Q: The target is a PCRF domain-containing protein from a Chloroflexota bacterium.

Target sequence: MTNLNADDQSPEKHPSGDKAQVERYQQLVLEYEKLAAEIDGLLMRNDGGTEEMSDEDYRRYRKLADQRDEVHNQLRHLESILFDDN

Starting nanobody, numbered sequentially along the chain: QVQLVETGGGLVQAGGSLRLSCVASGGISRISSMGWFRQAPGKERDFVAGIYLSSGVTYYQDSVKGRFTISRDNAKNTVYLQMNSLKPEDTAVYYCKALVPSPYNDFDRYGVWGRGTLVTVSS

In silico complex, binder last:
């Protein structure tokens, strides 16, 4: 299990740690794509998007969407560290 | 503004094969997935197959798995449905569908539909 709660959270950039964060970023991209594909598979089968979903499909959709949103937030955070102001 | 045009429908004998094409235009970089539905006379429109365009992950209705194959050519903005071992119950209008992001929320998707192409399988 990846430790997302790195001890000693520093607000400053850490150039010596960028390699590990690039690898984490790449893993998150793969996870985002997996979640996006699962969400699209569910949406594809449902005419009219989420409004036409059964309660079961909607709960599954919300679970996947929340997971994707969390991964997306982590991606945006890492992008600001790795690419902005470098 | 995404537009979808299906081609390849027609009359075919049972046991035969047919390949459908769906060409997308307009705003195509926003399309996340494309797929096929079909509607037989007097029936609801039913899912057939879909593909997530970025990775190529595919999804199939159980009744067509092993007989139908969805594929993509991203350079031509086209998806295909190869239909083999056709049966009279496969007779339907086949519709292409694309998922695009909502204008208000980049995370929500809505479907855009093509005009459909008729497939008739005779015994």
């Amino acid at each position: 299990m990846t430790n997302l709660n790195a001890d000693d959270q520093s607000p400053e950039k850490h150039p010596s740690g960028d390699k590990a964060q690039v690898e984490r970023y790449q893993q998150l991209v793969l996870e985002y794509e997996k979640l996006a594909a699962e969400i699209d598979g569910l949406l594809m089968r449902n005419d009219g998007g989420t409004e036409e979903m059964s309660d079961e499909d909607y709960r599954r959709y919300r679970k996947l969407a929340d997971q994707r949103d969390e991964v997306h937030n982590q991606l945006r955070h890492l992008e600001s560290i790795l690419f902005d102001d470098n | 503004q995404v537009q979808l045009v299906e081609t390849g429908g027609g009359l075919v004998q049972a046991g035969g094969s047919l390949r459908l094409s769906c060409v997308a235009s307009g705003g195509i970089s926003r399309i996340s997935s494309m797929g096929w539905f079909r509607q037989a006379p007097g029936k609801e429109r039913d899912f057939v197959a879909g593909i997530y365009l970025s990775s190529g992950v595919t999804y199939y209705q159980d009744s067509v798995k092993g007989r139908f194959t969805i594929s993509r050519d991203n350079a031509k903005n086209t998806v295909y449905l190869q239909m083999n071992s056709l049966k009279p119950e496969d007779t339907a209008v086949y519709y292409c569908k694309a998922l695009v992001p909502s204008p208000y929320n980049d995370f929500d998707r809505y479907g855009v539909w093509g005009r459909g192409t008729l497939v008739t399988v005779s015994s």

A: All structures and binding effects here are computed estimates that only experiments could confirm.

Q: The binder's S33, in CDR1, hydrogen-bonds to and packs against the target's D40. Does S33W make the binder stick better?

A: No, predicted binding is far worse, and no reliable pose emerges. Tryptophan probably cannot fit where the small serine meets D40.

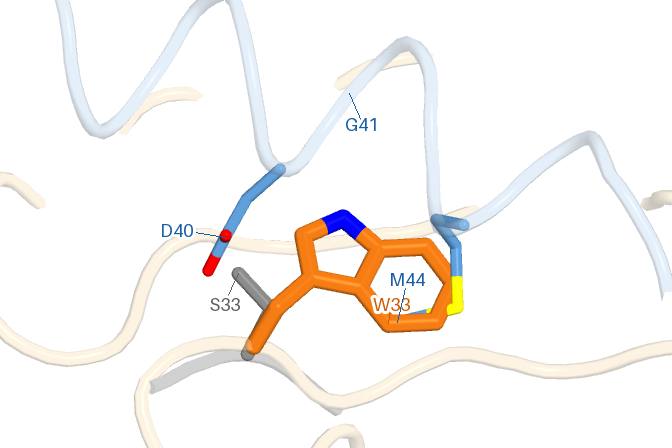
S33W laid onto the parent's pose near D40, G41 and M44, with the old side chain gray, the new one orange and target residues blue. These views use one predicted model apiece and draw its polar contacts as dashes; only those that persist from model to model count as bonds in the text.

Q: R109, in CDR3, rests against the target's L43. Will R109F let the binder engage more strongly?

A: No, much less strongly in the prediction, with no convincing placement on the target. A rigid ring may be hard to accommodate where a flexible chain lay.

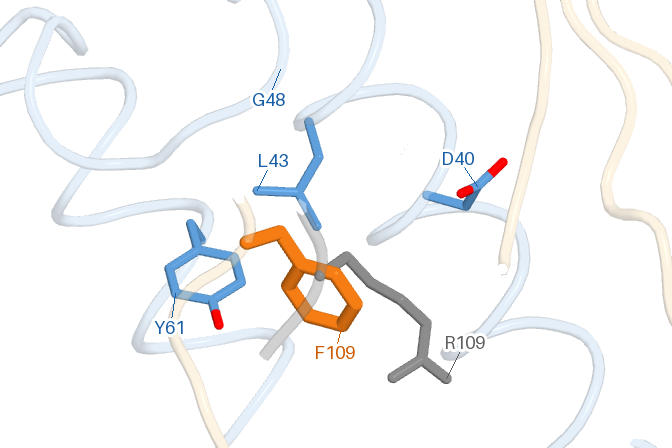
R109F with target residues D40, L43 and G48.

Q: Y52, in CDR2, hydrogen-bonds to the target's E33 and lies against A36, A37 and D40. How does Y52K fare against the parent?

A: It is predicted to fare far worse, and its pose is uncertain. Lysine could complement the nearby acids, but probably cannot replace a broad ring over the two alanines.

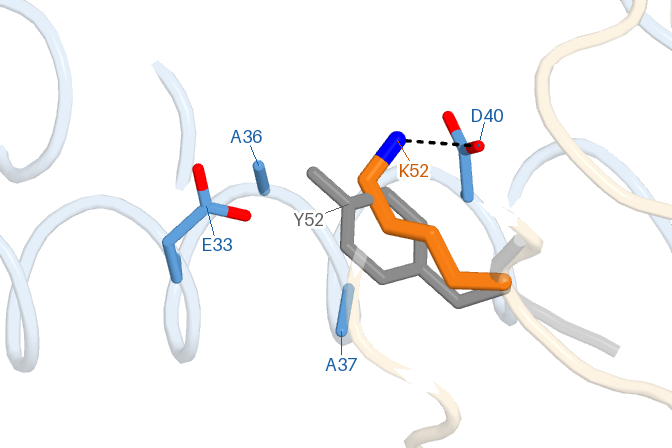
Y52K with target residues E33, A36, A37 and D40.

Q: P101, in CDR3, has no steady contact with the target. Does P101R sacrifice binding strength?

A: No, predicted strength improves, and this mutant becomes the parent. The arginine makes no steady contact either, so the contacts leave the gain unexplained.

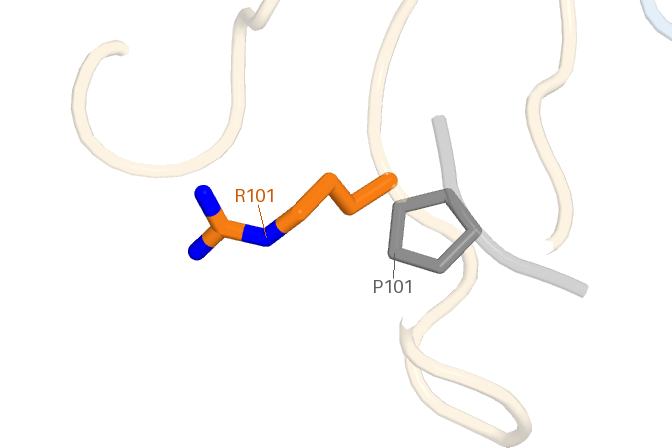
P101R, with no target residue close enough to be drawn.

Q: F107, in CDR3, packs against the target's R68 and H72. Is F107D likely to strengthen binding?

A: No, it is predicted to weaken it. The aspartate forms a salt bridge with R68 but sits near the target's negatively charged D69. That repulsion and the lost ring packing probably outweigh the new pairing.

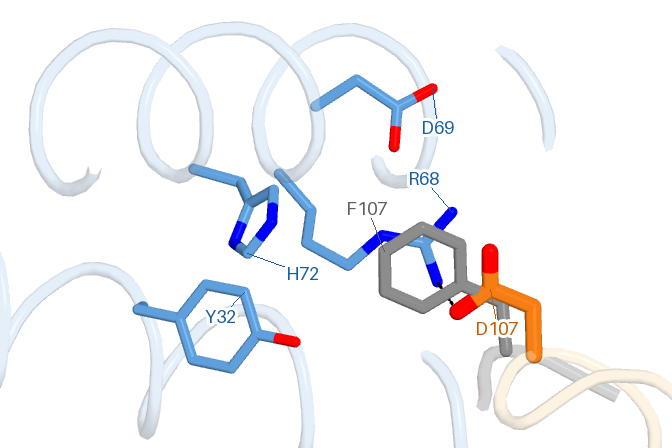
F107D with target residues R68, D69 and H72.

Q: In this parent, R109 forms a salt bridge with the target's D40 as well as touching L43. Does R109Y bind less well?

A: Yes, less well in the model. Tyrosine keeps the L43 contact, but the salt bridge goes and the binder's F107 loses the target's H72. A bulky ring here may disturb how CDR3 sits.

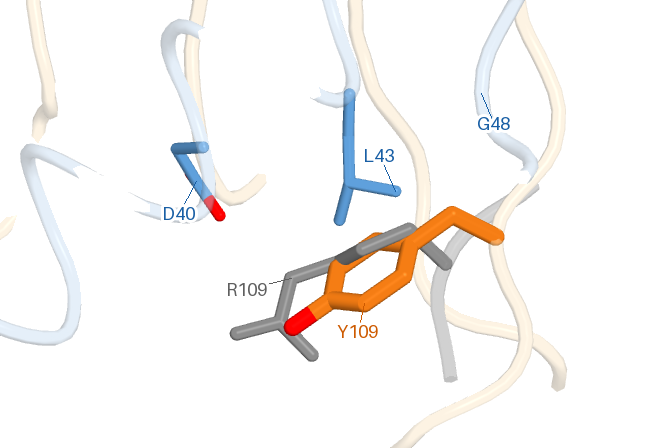
R109Y with target residues D40, L43 and G48.

Q: Back at S33, which hydrogen-bonds to the target's D40, does S33G make the binder stick better?

A: No, predicted binding is far worse, without a dependable pose. Glycine removes the hydroxyl and may loosen the loop. Taken with the tryptophan result, this suggests the site needs a small, polar side chain.

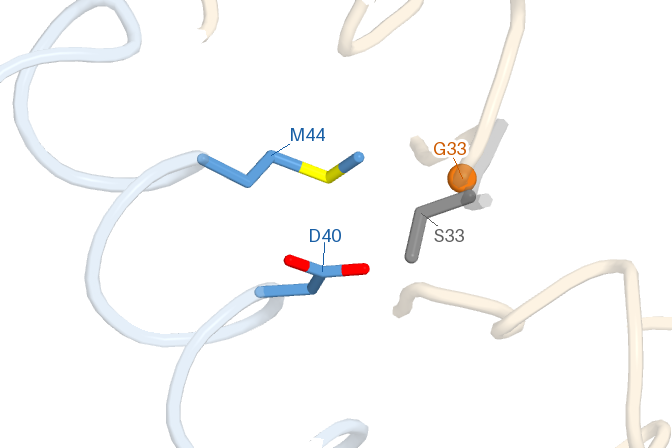
S33G with target residues D40 and M44.

Q: S55, in CDR2, only grazes the target's A37. Will S55L let the binder engage more strongly?

A: Yes, more strongly by prediction, so S55L joins P101R in the parent. Leucine packs against the target's E33 and K34. Both have charged tips, but their hydrocarbon stems probably give it a nonpolar surface to rest on.

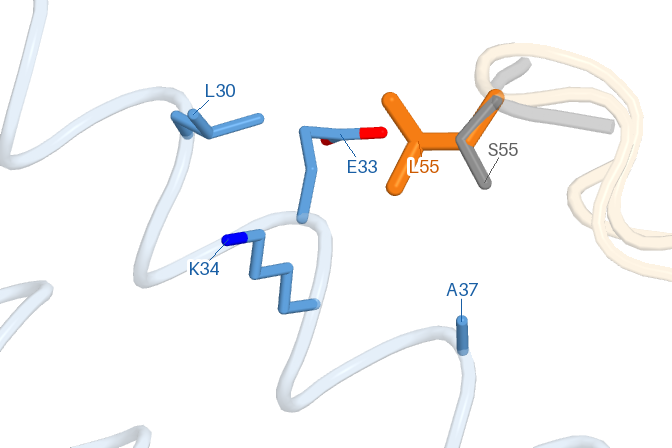
S55L with target residues L30, E33, K34 and A37.

Q: With L55 now lying against the target's E33 and K34, how does L55R compare with the parent?

A: It fares worse in the prediction. Arginine still touches E33, but forms no salt bridge and loses K34, whose positive charge may repel it.

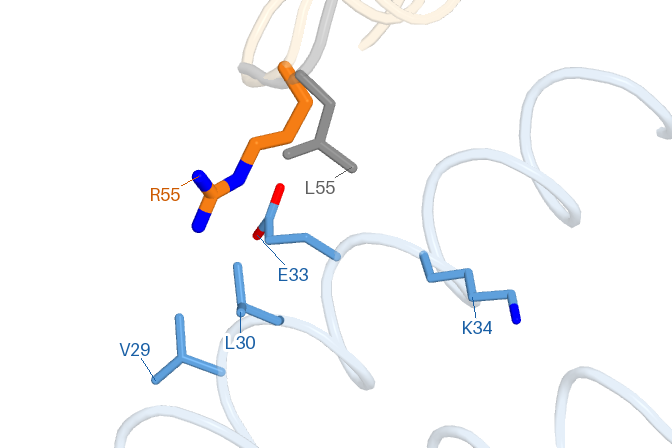
L55R with target residues L30, E33 and K34.

Q: Y52 hydrogen-bonds to the target's E33 and packs against E33, A36, A37 and D40. Does Y52F sacrifice binding strength?

A: No, predicted strength is preserved, and the parent stays. Phenylalanine loses the hydrogen bond but keeps all the packing, while the binder's F37 gains contact with the target's D47. The ring appears to matter more than its hydroxyl.

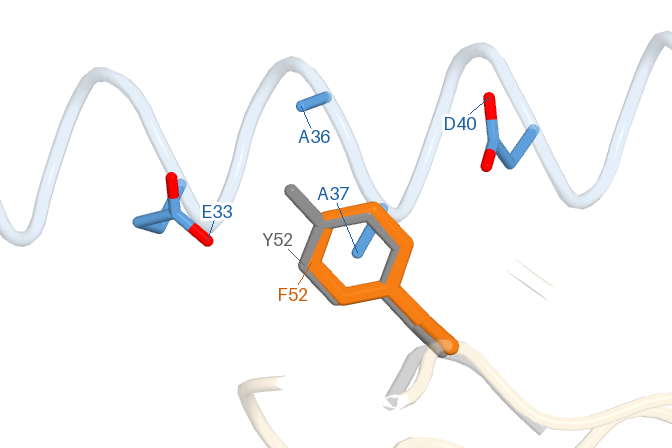
Y52F with target residues E33, A36, A37 and D40.

Q: Is Y52G, at that same tyrosine over the target's E33, A36, A37 and D40, likely to strengthen binding?

A: No, it is expected to weaken it greatly, and the model settles on no trustworthy pose. Glycine presumably leaves that stretch of helix uncovered, again pointing to the ring's importance.

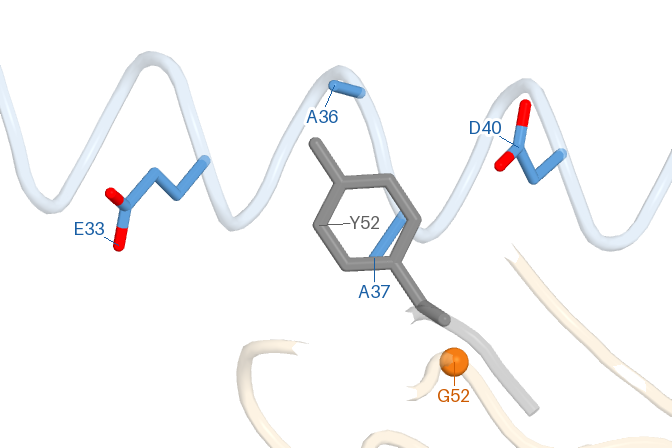
Y52G with target residues E33, A36, A37 and D40.

Q: K97, at the base of CDR3, hydrogen-bonds to the backbone of the target's D47 in this parent. Does K97L bind less well?

A: No, it is predicted to bind better, and K97L is carried forward. Leucine only brushes the target's M44 and G48, while the binder's F37 gains packing against D47. Removing a charge beside the nonpolar M44 may help, though such light contacts do not settle the reason.

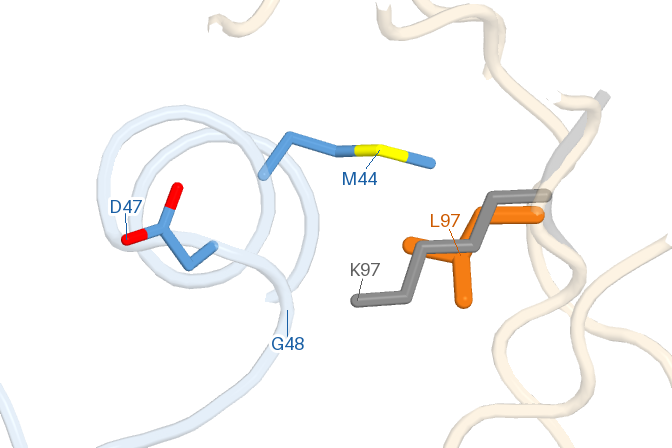
K97L with target residues M44, D47 and G48.

Q: L99, in CDR3, packs against the target's D40, L43, M44 and G48. Does L99S make the binder stick better?

A: No, predicted binding is far worse. Serine scarcely reaches L43 and G48, and the pose shifts. The binder's S32 and S33 lose their hydrogen bonds to D40, while its Y59 gains one and its V57 meets the target's E33. Leucine's bulk probably holds the binder in register.

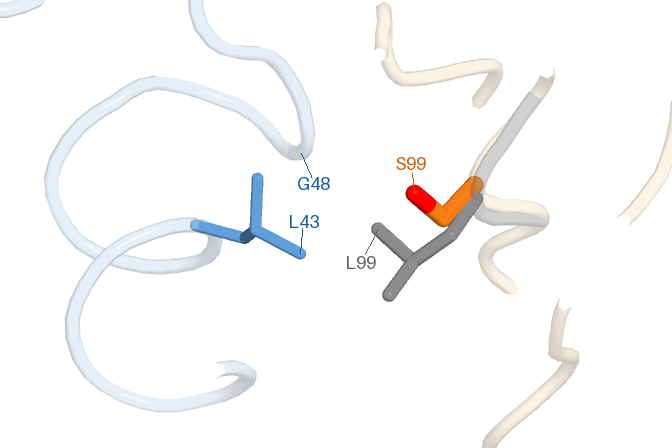
L99S with target residues L43 and G48, the parent laid onto the mutant's pose.

Q: S32, in CDR1, hydrogen-bonds to the target's D40. Will S32T let the binder engage more strongly?

A: No, about as strongly in the model, so serine stays. Threonine makes the same hydrogen bond, and its extra methyl seems to make little difference.

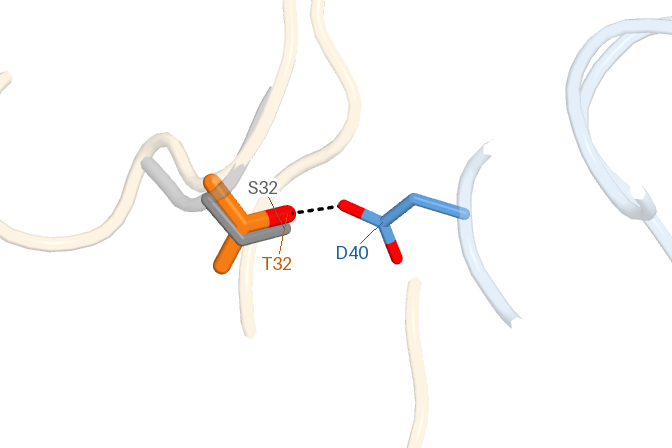
S32T with target residue D40.

Q: R109 still pairs with the target's D40 and touches L43. How does R109S fare against the parent?

A: About equally, by prediction, and the parent is unchanged. Serine gives up the salt bridge and hardly touches L43. The bridge therefore looks dispensable in this parent, and the earlier aromatic mutants may have suffered mainly from their shape.

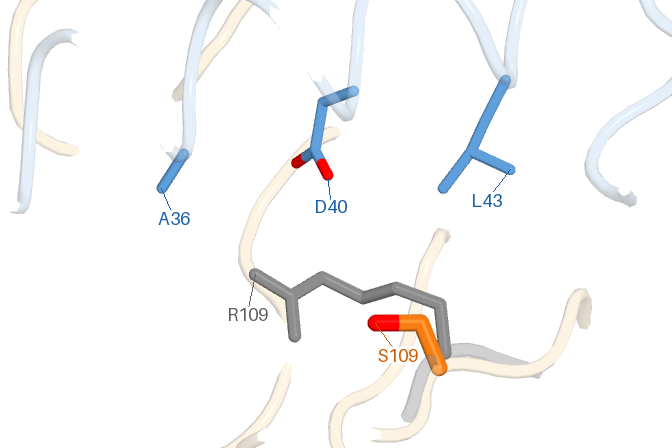
R109S with target residues A36, D40 and L43.

Q: L55 packs against the target's E33 and K34. Does L55I sacrifice binding strength?

A: No, computed strength is preserved, and leucine is retained. Isoleucine touches the same two residues, suggesting that this patch accepts either branched nonpolar shape.

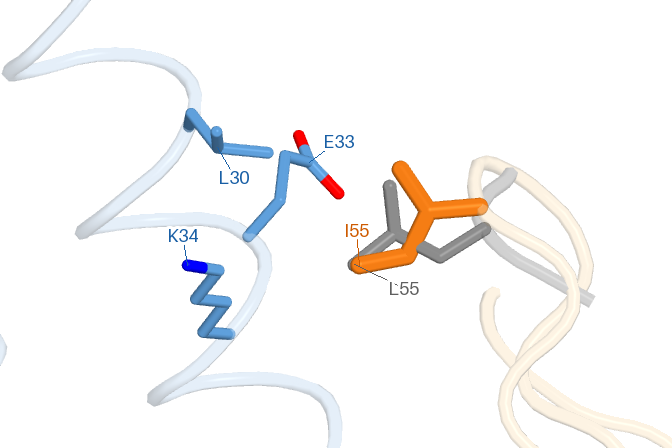
L55I with target residues L30, E33 and K34.

Q: Is L99I, at the leucine contacting the target's D40, L43, M44 and G48, likely to strengthen binding?

A: No, the prediction is weaker binding. Isoleucine touches the same residues, but the binder's R109 loses its bridge to D40 and its V57 leaves the target's A37. New contacts from the binder's Y59 to M44 and W113 to D47 apparently do not compensate. Branching closer to the backbone may alter how the binder seats.

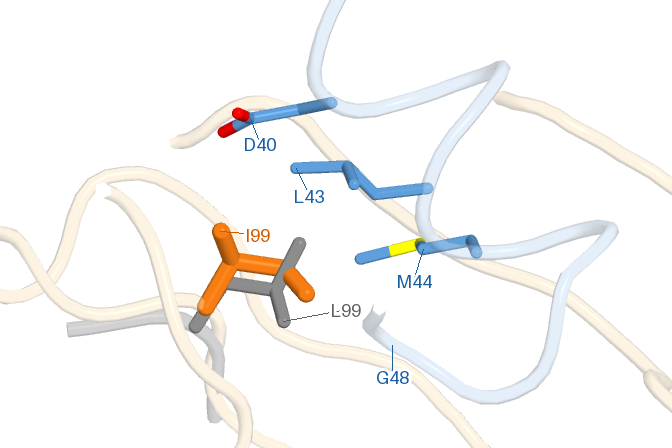
L99I with target residues D40, L43, M44 and G48.

Q: Does L99A, at that same site against the target's D40, L43, M44 and G48, bind less well than the parent?

A: Yes, far less well by prediction, and no credible pose is found. Alanine is nonpolar but probably too short to fill the space beside L43 and M44.

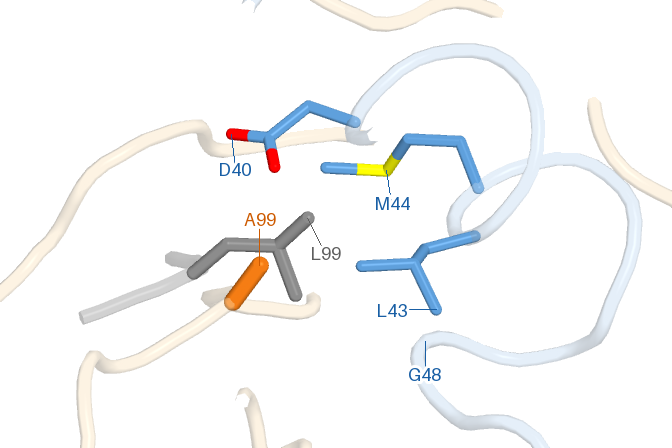
L99A with target residues D40, L43, M44 and G48.

Q: Which design comes out best overall?

A: S55L/K97L/P101R, which is predicted to bind far better than the starting nanobody and has a confidently modelled interface.

Its sequence is: QVQLVETGGGLVQAGGSLRLSCVASGGISRISSMGWFRQAPGKERDFVAGIYLSLGVTYYQDSVKGRFTISRDNAKNTVYLQMNSLKPEDTAVYYCLALVRSPYNDFDRYGVWGRGTLVTVSS

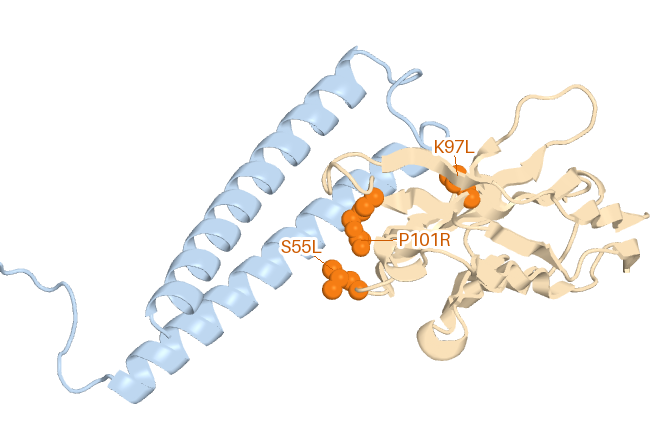
The whole final complex, with the target pale blue, the binder pale orange and the side chains that differ from the start as orange spheres.

Q: What does this target want from a binder?

A: The predictions favor close coverage of the target's helix from E33 to R45. On the binder, that means an aromatic ring at 52 over A36 and A37, leucine at 99 against L43 and M44, and hydroxyls facing D40: serine at 33, and serine or threonine at 32. The binder's F37, F47 and Y59 also contact this helix, though their contributions are untested.

Around that core, they favor leucine or isoleucine at 55 against the target's E33 and K34, and phenylalanine at 107 against R68 and H72. Leucine at 97 and arginine at 101 help for less clear reasons, while 109 accepts arginine or serine.

They disfavor shrinking or reshaping L99, losing the ring at 52, tryptophan or glycine at 33, and aromatics at 109. They also warn against trading packing for charge: lysine at 52, arginine at 55 and aspartate at 107 all lower predicted binding despite an opposite charge nearby on the target.